Working Through a Minibinder Interface on a DUF4188 Domain-Containing Protein

A tryptophan at the end of a strand gives this site its character: a broad aromatic side chain, with leucines from nearby helices close by. It belongs to a DUF4188 domain-containing protein from Alphaproteobacteria, and the binder is a 92-residue minibinder. Everything said here about structure or binding is a structure prediction model's reading of the interface; none of it was measured in a laboratory.

Target sequence: MQGEVARRVTVNVSAWPDMVMVLLGFRVGALRGLPSFLSIGRGLAAIRRSPPDGLLHSDGGLYAWNHVGIRQYWRDLESLEAFTRSEPHGGWWREFLADRHGNGFWHEAYSARGGMEAIYVDMPEPPGLGAFAPPMAAQGRMLSSRGRLGR

Starting binder: RRPLLSDFSPEEKRRLKRALRKFLKALEEAEEEYERNGGDNPSPPLVFVRFSSEELDILLRGMTAYLIENGGDDPESVDLPRRKLQAFVDSV

The tryptophan is Trp65 of the target. Around it lie target Leu31, Leu34, Phe37 and Leu38 on helices, and Gly60, Gly61, Leu62 and Tyr63 on a strand. Further along, target Arg48 brings positive charge. In the starting model, binder Phe23, Met63, Leu67, Val78 and Leu80 all rest against Trp65, binder Glu54 forms a salt bridge with Arg48, and the binder loop from Phe48 to Phe51 runs along the strand. The starting binder is the first working design; each step below is compared with the working design of the moment.

What happens when three hydrophobic positions change together: Val47 to Phe, Leu67 to Ala and Val78 to Ser? In the binder, Val47 only grazes target Leu62 and Tyr63, Leu67 lies against Leu34 and Trp65, and Val78 covers Val28, Gly29, Ala30, Leu31 and Trp65. Computed binding stays about level, so the working design is kept. Phe47 makes the same light contact as before, Ala67 only brushes target Leu31 and Leu34, and Ser78 has no lasting contact. Ser53, though unchanged, loses target Leu44. Less hydrophobic contact might be expected to cost something, and the contacts do not explain why it doesn't.

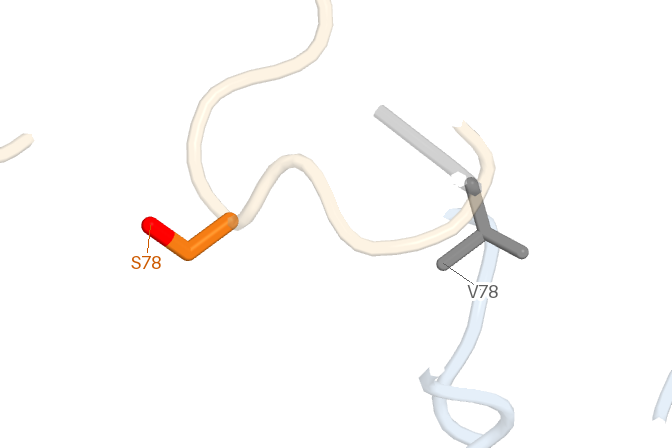
Close-up of Val78 to Ser, with the old side chain in gray, the new one in orange and the target in blue; the old binder is laid onto the new pose, and no target residue is close enough to be drawn. Dashes in these pictures mark polar contacts in a single prediction; some don't hold up in repeat predictions, and the text doesn't count them.

Suppose Leu67 becomes Ser, Ile68 becomes Val and Pro75 becomes Ile. Does the interface tolerate it? Leu67 lies against target Leu34 and Trp65, while Ile68 and Pro75 make only slight contact, with Leu34 and Leu31 respectively. This variant is a poorer predicted binder, and the working design stands. The model does not settle on a dependable arrangement for any of the three new residues. Serine is polar where leucine met hydrophobic neighbors, which may contribute, but the three replacements cannot be separated.

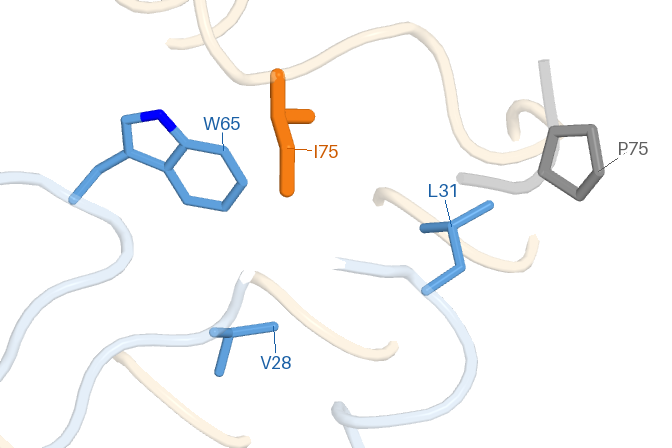
Close-up of Pro75 to Ile, the variant laid onto the earlier design's pose, with target Val28, Leu31 and Trp65.

Can a branched aliphatic side chain stand in for an aromatic one at position 23? Phe23, on the binder's first helix, covers target Leu62, Ala64 and Trp65, and here it becomes Ile. The replacement is predicted to impair binding by a large margin, so Phe23 stays. Ile23 has no reliably placed contacts. The likely reason is the loss of the aromatic ring beside Trp65, since isoleucine is still hydrophobic.

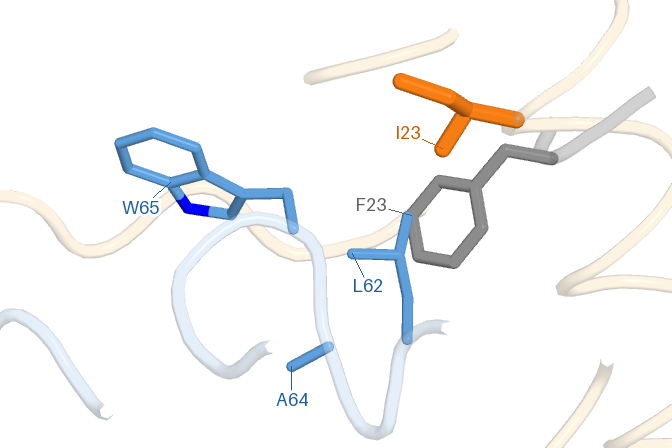
Close-up of Phe23 to Ile, with target Leu62, Ala64 and Trp65.

Would a larger aromatic do more at position 51? Binder Phe51 sits in the loop along the target strand; its backbone hydrogen-bonds to the backbone of Gly60, and its ring rests against Leu62. The replacement is Phe51 to Trp. Computed binding goes down sharply, and the working design does not change. Trp51 cannot be placed with confidence. Tryptophan is bulkier than phenylalanine, so a lack of room is a plausible cause.

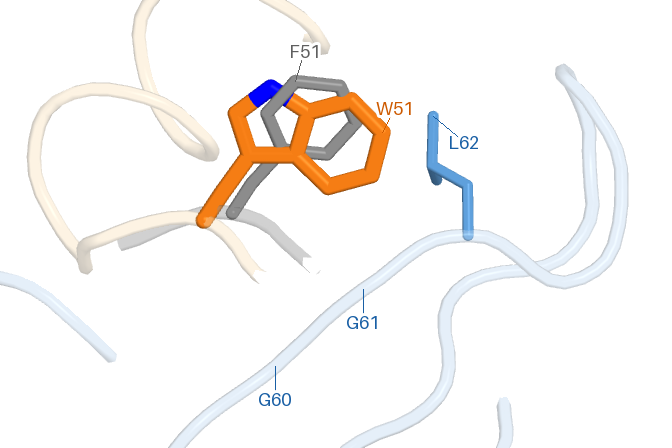
Close-up of Phe51 to Trp, with target Gly60, Gly61 and Leu62.

How much does the small side chain of Ser53 matter? This residue, on the binder's second helix, touches target Leu44 and Arg48, and the replacement is Ser53 to Gly. The prediction shows essentially no difference, and serine is retained. Gly53 keeps only a faint contact with Arg48. It seems that serine's side chain, small as it is, was adding little here.

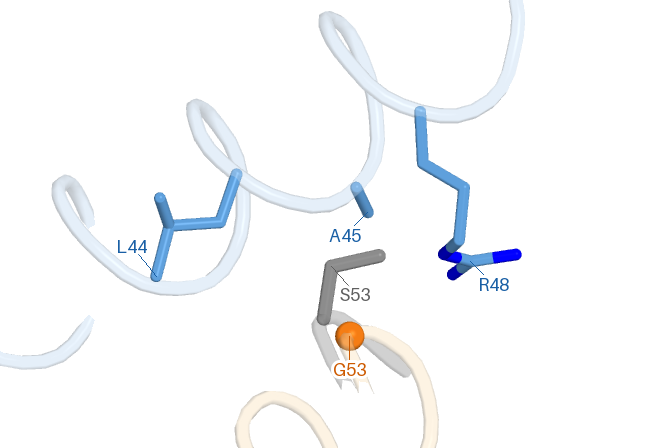
Close-up of Ser53 to Gly, with target Leu44, Ala45 and Arg48.

Position 51 again: what if its side chain is hydrophobic but not aromatic? Phe51, with its backbone bond to target Gly60 and its ring on Leu62, becomes Ile. The variant comes out behind in the prediction, and Phe51 remains. Ile51 has no trustworthy pose. Together with the tryptophan result, this suggests that the site suits an aromatic ring of phenylalanine's size.

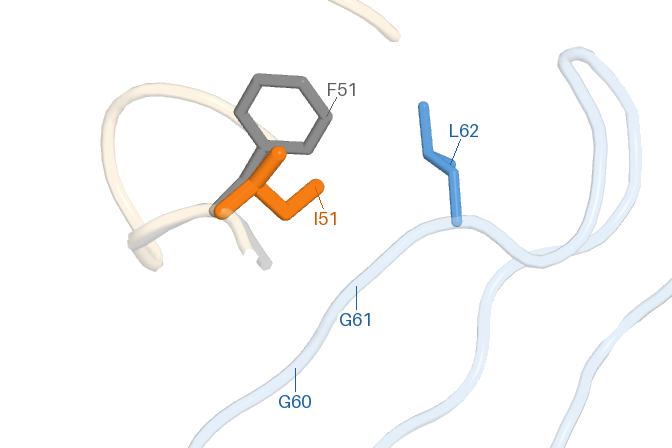
Close-up of Phe51 to Ile, with target Gly60, Gly61 and Leu62.

Now two replacements on the second helix: Ser53 to Phe and Leu60 to Ile. What should they do? Ser53 touches target Leu44 and Arg48, and Leu60 lies against Phe37 and Ile40. The pair is a far better predicted binder, and both replacements pass into the working design. Phe53 keeps Leu44 and Arg48 and adds target Ser58 and Asp59, while Ile60 stays on Phe37 and exchanges Ile40 for Leu38. The wider reach of the larger phenylalanine probably helps, although no variant tests either replacement alone.

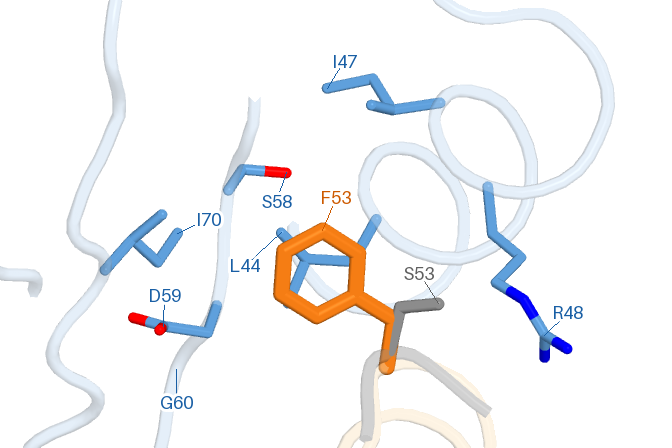
Close-up of Ser53 to Phe, with target Leu44, Ile47, Arg48, Ser58, Asp59, Gly60 and Ile70.

Can a residue that doesn't touch the target matter? Asp74 lies in a binder loop without any lasting contact, and it becomes Pro. The replacement is predicted to improve binding, and Pro74 joins the working design. It has no lasting contact either, so the contacts do not explain the gain. Proline is more rigid than aspartate, and a steadier loop is one possibility.

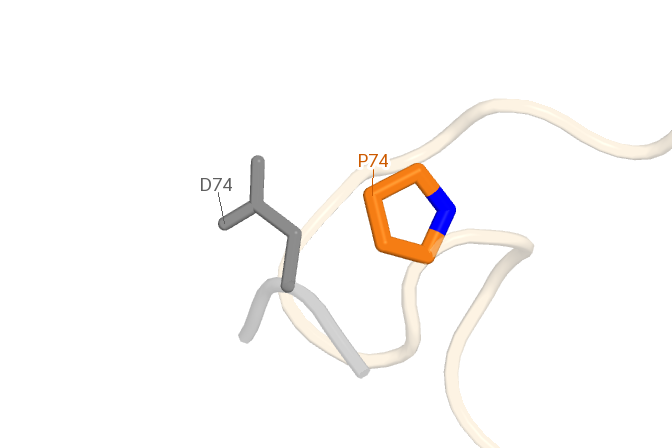
Close-up of Asp74 to Pro, the old binder laid onto the new pose; no target residue is close enough to be drawn.

What about Pro81, another loop residue of the binder with no steady contact, when it becomes Glu? The predicted effect is negative, and proline stays. Glu81 does not reach the target either. The replacement trades a rigid, uncharged residue for a flexible, negatively charged one, but nothing in the contacts shows why that should hurt.

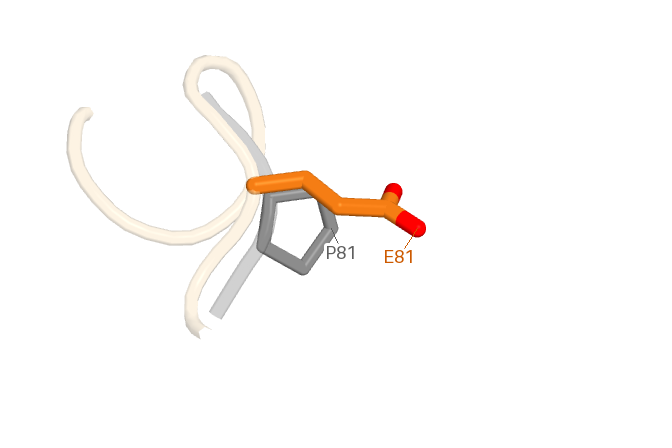
Close-up of Pro81 to Glu; no target residue is close enough to be drawn.

Does adding a side chain to a glycine help when it lies near the interface? Gly72, in a binder loop, makes no lasting contact, and it becomes Val. Computed binding goes down, and the glycine is kept. Val72 grazes target Leu31, and there are gains elsewhere: binder Met63 meets Phe37, Tyr66 meets Trp65 and Ile68 meets Leu34. In exchange, Asp57 loses Gly41, and Val78 loses Val28 and Gly29. Valine is bulkier and less flexible than glycine, so it may disturb the loop; the contacts gained evidently do not make up for it.

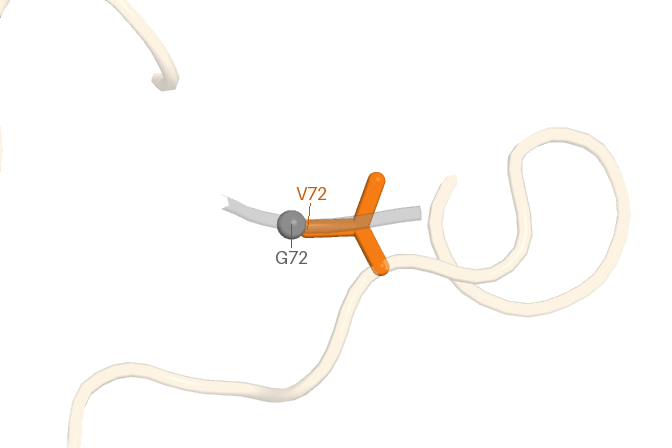
Close-up of Gly72 to Val; no target residue is close enough to be drawn.

If isoleucine is tried at position 23, what of the smaller valine? Phe23 still covers target Leu62, Ala64 and Trp65 in the working design, and it becomes Val. This is a much poorer predicted binder, and Phe23 stays. Val23 has no dependable pose. The result matches the isoleucine one: a hydrophobic side chain without a ring does not appear to be enough here.

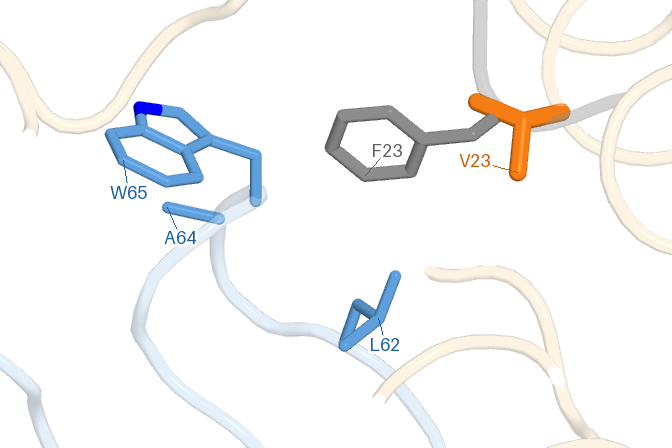
Close-up of Phe23 to Val, with target Leu62, Ala64 and Trp65.

Next, three positions at once: Val49 to Met, Asp57 to Asn and Val78 to Ala. Which contacts are at stake? The backbone of binder Val49 hydrogen-bonds to the backbone of target Leu62, Asp57 lies against Gly41, and Val78 covers a patch around Gly29, Ala30, Leu31 and Trp65. The variant falls far behind in the prediction, and the working design is unchanged. Met49 keeps the backbone bond and Asn57 keeps Gly41, but Ala78 only brushes Ala64, while Pro74 picks up Gly29 and Ala30. The smaller side chain at 78 gives up the most contact, yet in the first step a change there came with no net loss, so the blame cannot be assigned.

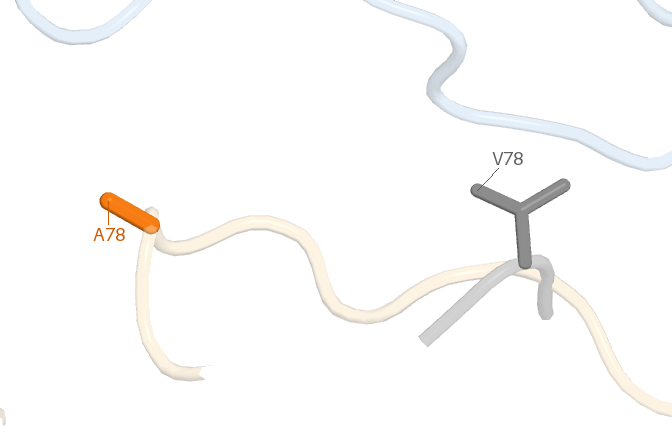
Close-up of Val78 to Ala, the old binder laid onto the new pose; no target residue is close enough to be drawn.

What if Phe51 becomes Leu while Ile60 becomes Phe? Phe51 rests on target Leu62 and holds its backbone bond to Gly60; Ile60 now lies against Phe37, Leu38 and Val68. Together they are predicted to impair binding severely, and neither is carried forward. Neither new residue is placed with confidence. The loss of the ring at 51 may well contribute, given the isoleucine result, but the share due to Phe60 is unknown.

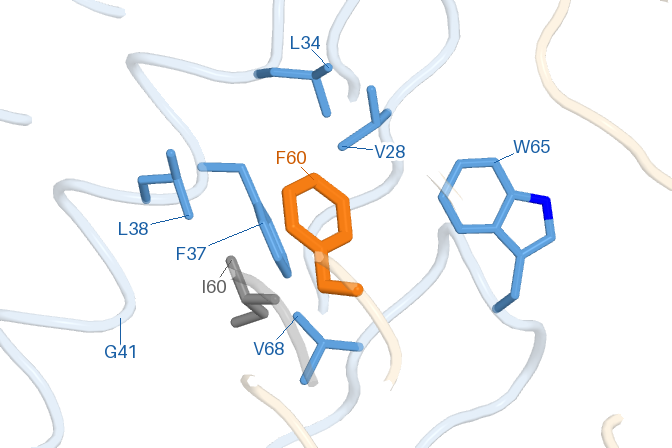
Close-up of Ile60 to Phe, with target Val28, Leu34, Phe37, Leu38, Gly41, Trp65 and Val68.

Here aromatic side chains come three at a time: Phe23 to Tyr, Val47 to Phe and Met63 to Phe. What does each have to work with? Phe23 covers target Leu62, Ala64 and Trp65, Val47 grazes Leu62 and Tyr63, and Met63 lies against Trp65. The trio comes out ahead in the prediction, and all three enter the working design. Tyr23 keeps its predecessor's contacts and adds a side-chain hydrogen bond to the backbone of Trp65. Phe47 still makes only light contact, and Phe63 remains on Trp65. Leu67 gains Leu31, and Val78 loses Val28. Tyrosine's hydroxyl, which phenylalanine lacks, is a likely contributor, but the three are not tested apart.

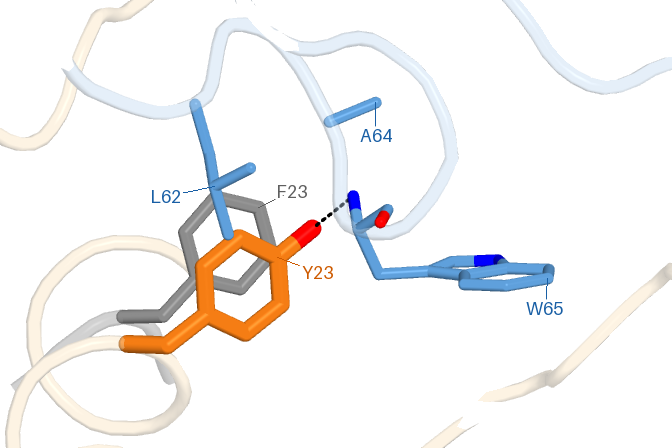
Close-up of Phe23 to Tyr, with target Leu62, Ala64 and Trp65.

How would the working design take Tyr23 to Gly, Val49 to Lys and Ser77 to Met? Tyr23 has the contacts just described, Val49 has its backbone bond to target Leu62, and Ser77 barely meets Leu31. Computed binding drops by a large margin, and all three replacements are set aside. None of the new residues has a reliable position. Glycine has no side chain to cover Trp65, which fits the earlier losses at 23, though lysine and methionine may also play a part.

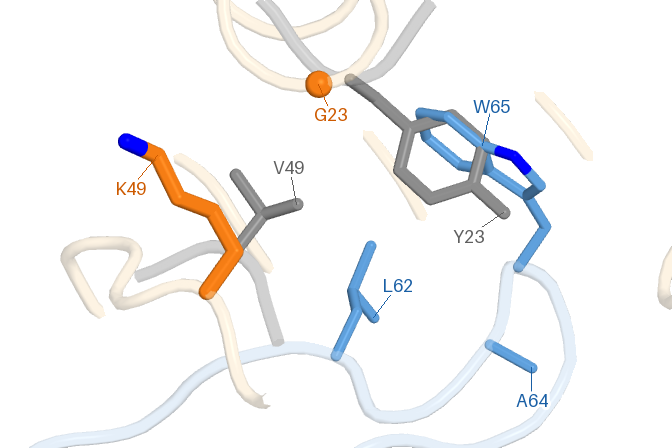
Close-up of Tyr23 to Gly and Val49 to Lys, with target Leu62, Ala64 and Trp65.

Does Pro81 to Glu fare differently now that the working design has changed around it? Pro81 still has no lasting contact with the target. Again the variant is a poorer predicted binder, and Pro81 is kept. Glu81 makes no steady contact, so the cause stays open, but the same result appears in two different backgrounds.

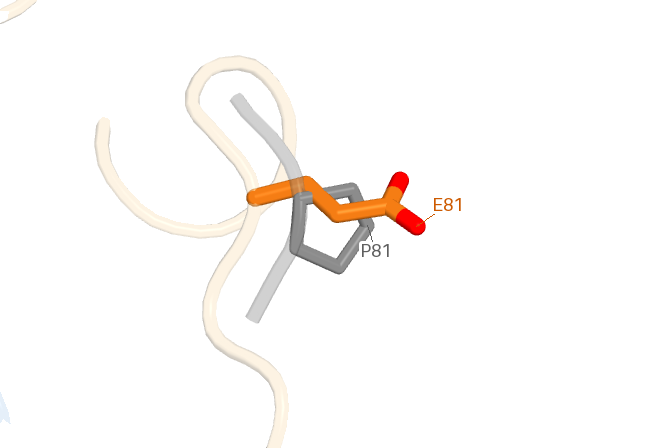
Close-up of Pro81 to Glu in the later working design; no target residue is close enough to be drawn.

The best design overall is therefore the one carrying Tyr23, Phe47, Phe53, Ile60, Phe63 and Pro74, and it is a far better predicted binder than the starting one.

Best design: RRPLLSDFSPEEKRRLKRALRKYLKALEEAEEEYERNGGDNPSPPLFFVRFSFEELDILIRGFTAYLIENGGDPPESVDLPRRKLQAFVDSV

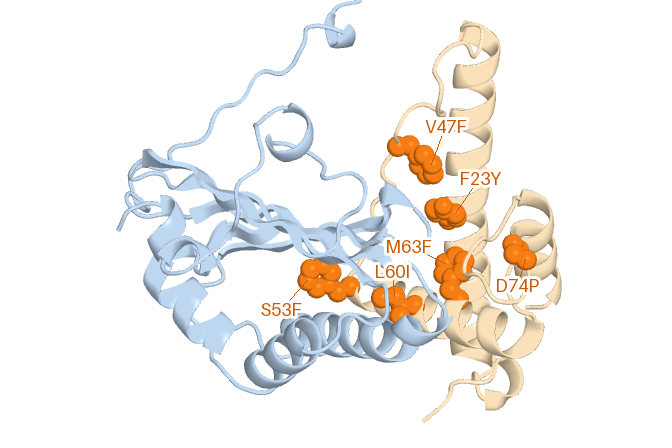
The whole final complex, with the target in pale blue, the binder in pale orange and the side chains that differ from the start as orange spheres.

What, then, does this target want from a binder? The predictions favor an aromatic residue at position 23, over target Leu62, Ala64 and Trp65. Isoleucine and valine each lose heavily there, and glycine does so in company; tyrosine looks promising because it can also hydrogen-bond to the backbone of Trp65. Position 51 favors phenylalanine: tryptophan and isoleucine both do worse alone, and leucine does worse in a pair. At 53, a large aromatic that spans target Leu44, Arg48, Ser58 and Asp59 is favored over a small residue, with the caution that it arrived together with Ile60.

Hydrophobic side chains suit positions 60, 63, 67 and 78, which face target Phe37, Leu38, Leu31, Leu34 and Trp65, but the evidence at each comes from combined replacements, and trimming 67 and 78 together once cost nothing overall. Charge has its place too: binder Glu54 pairs with target Arg48, and in the best model Arg50 pairs with Asp59, though neither was varied. Away from direct contact, the predictions favor proline at 74 and 81 and glycine at 72. The things to avoid are losing the ring at 23 or 51, overfilling 51, and assuming that a loop residue is free to change because it touches nothing.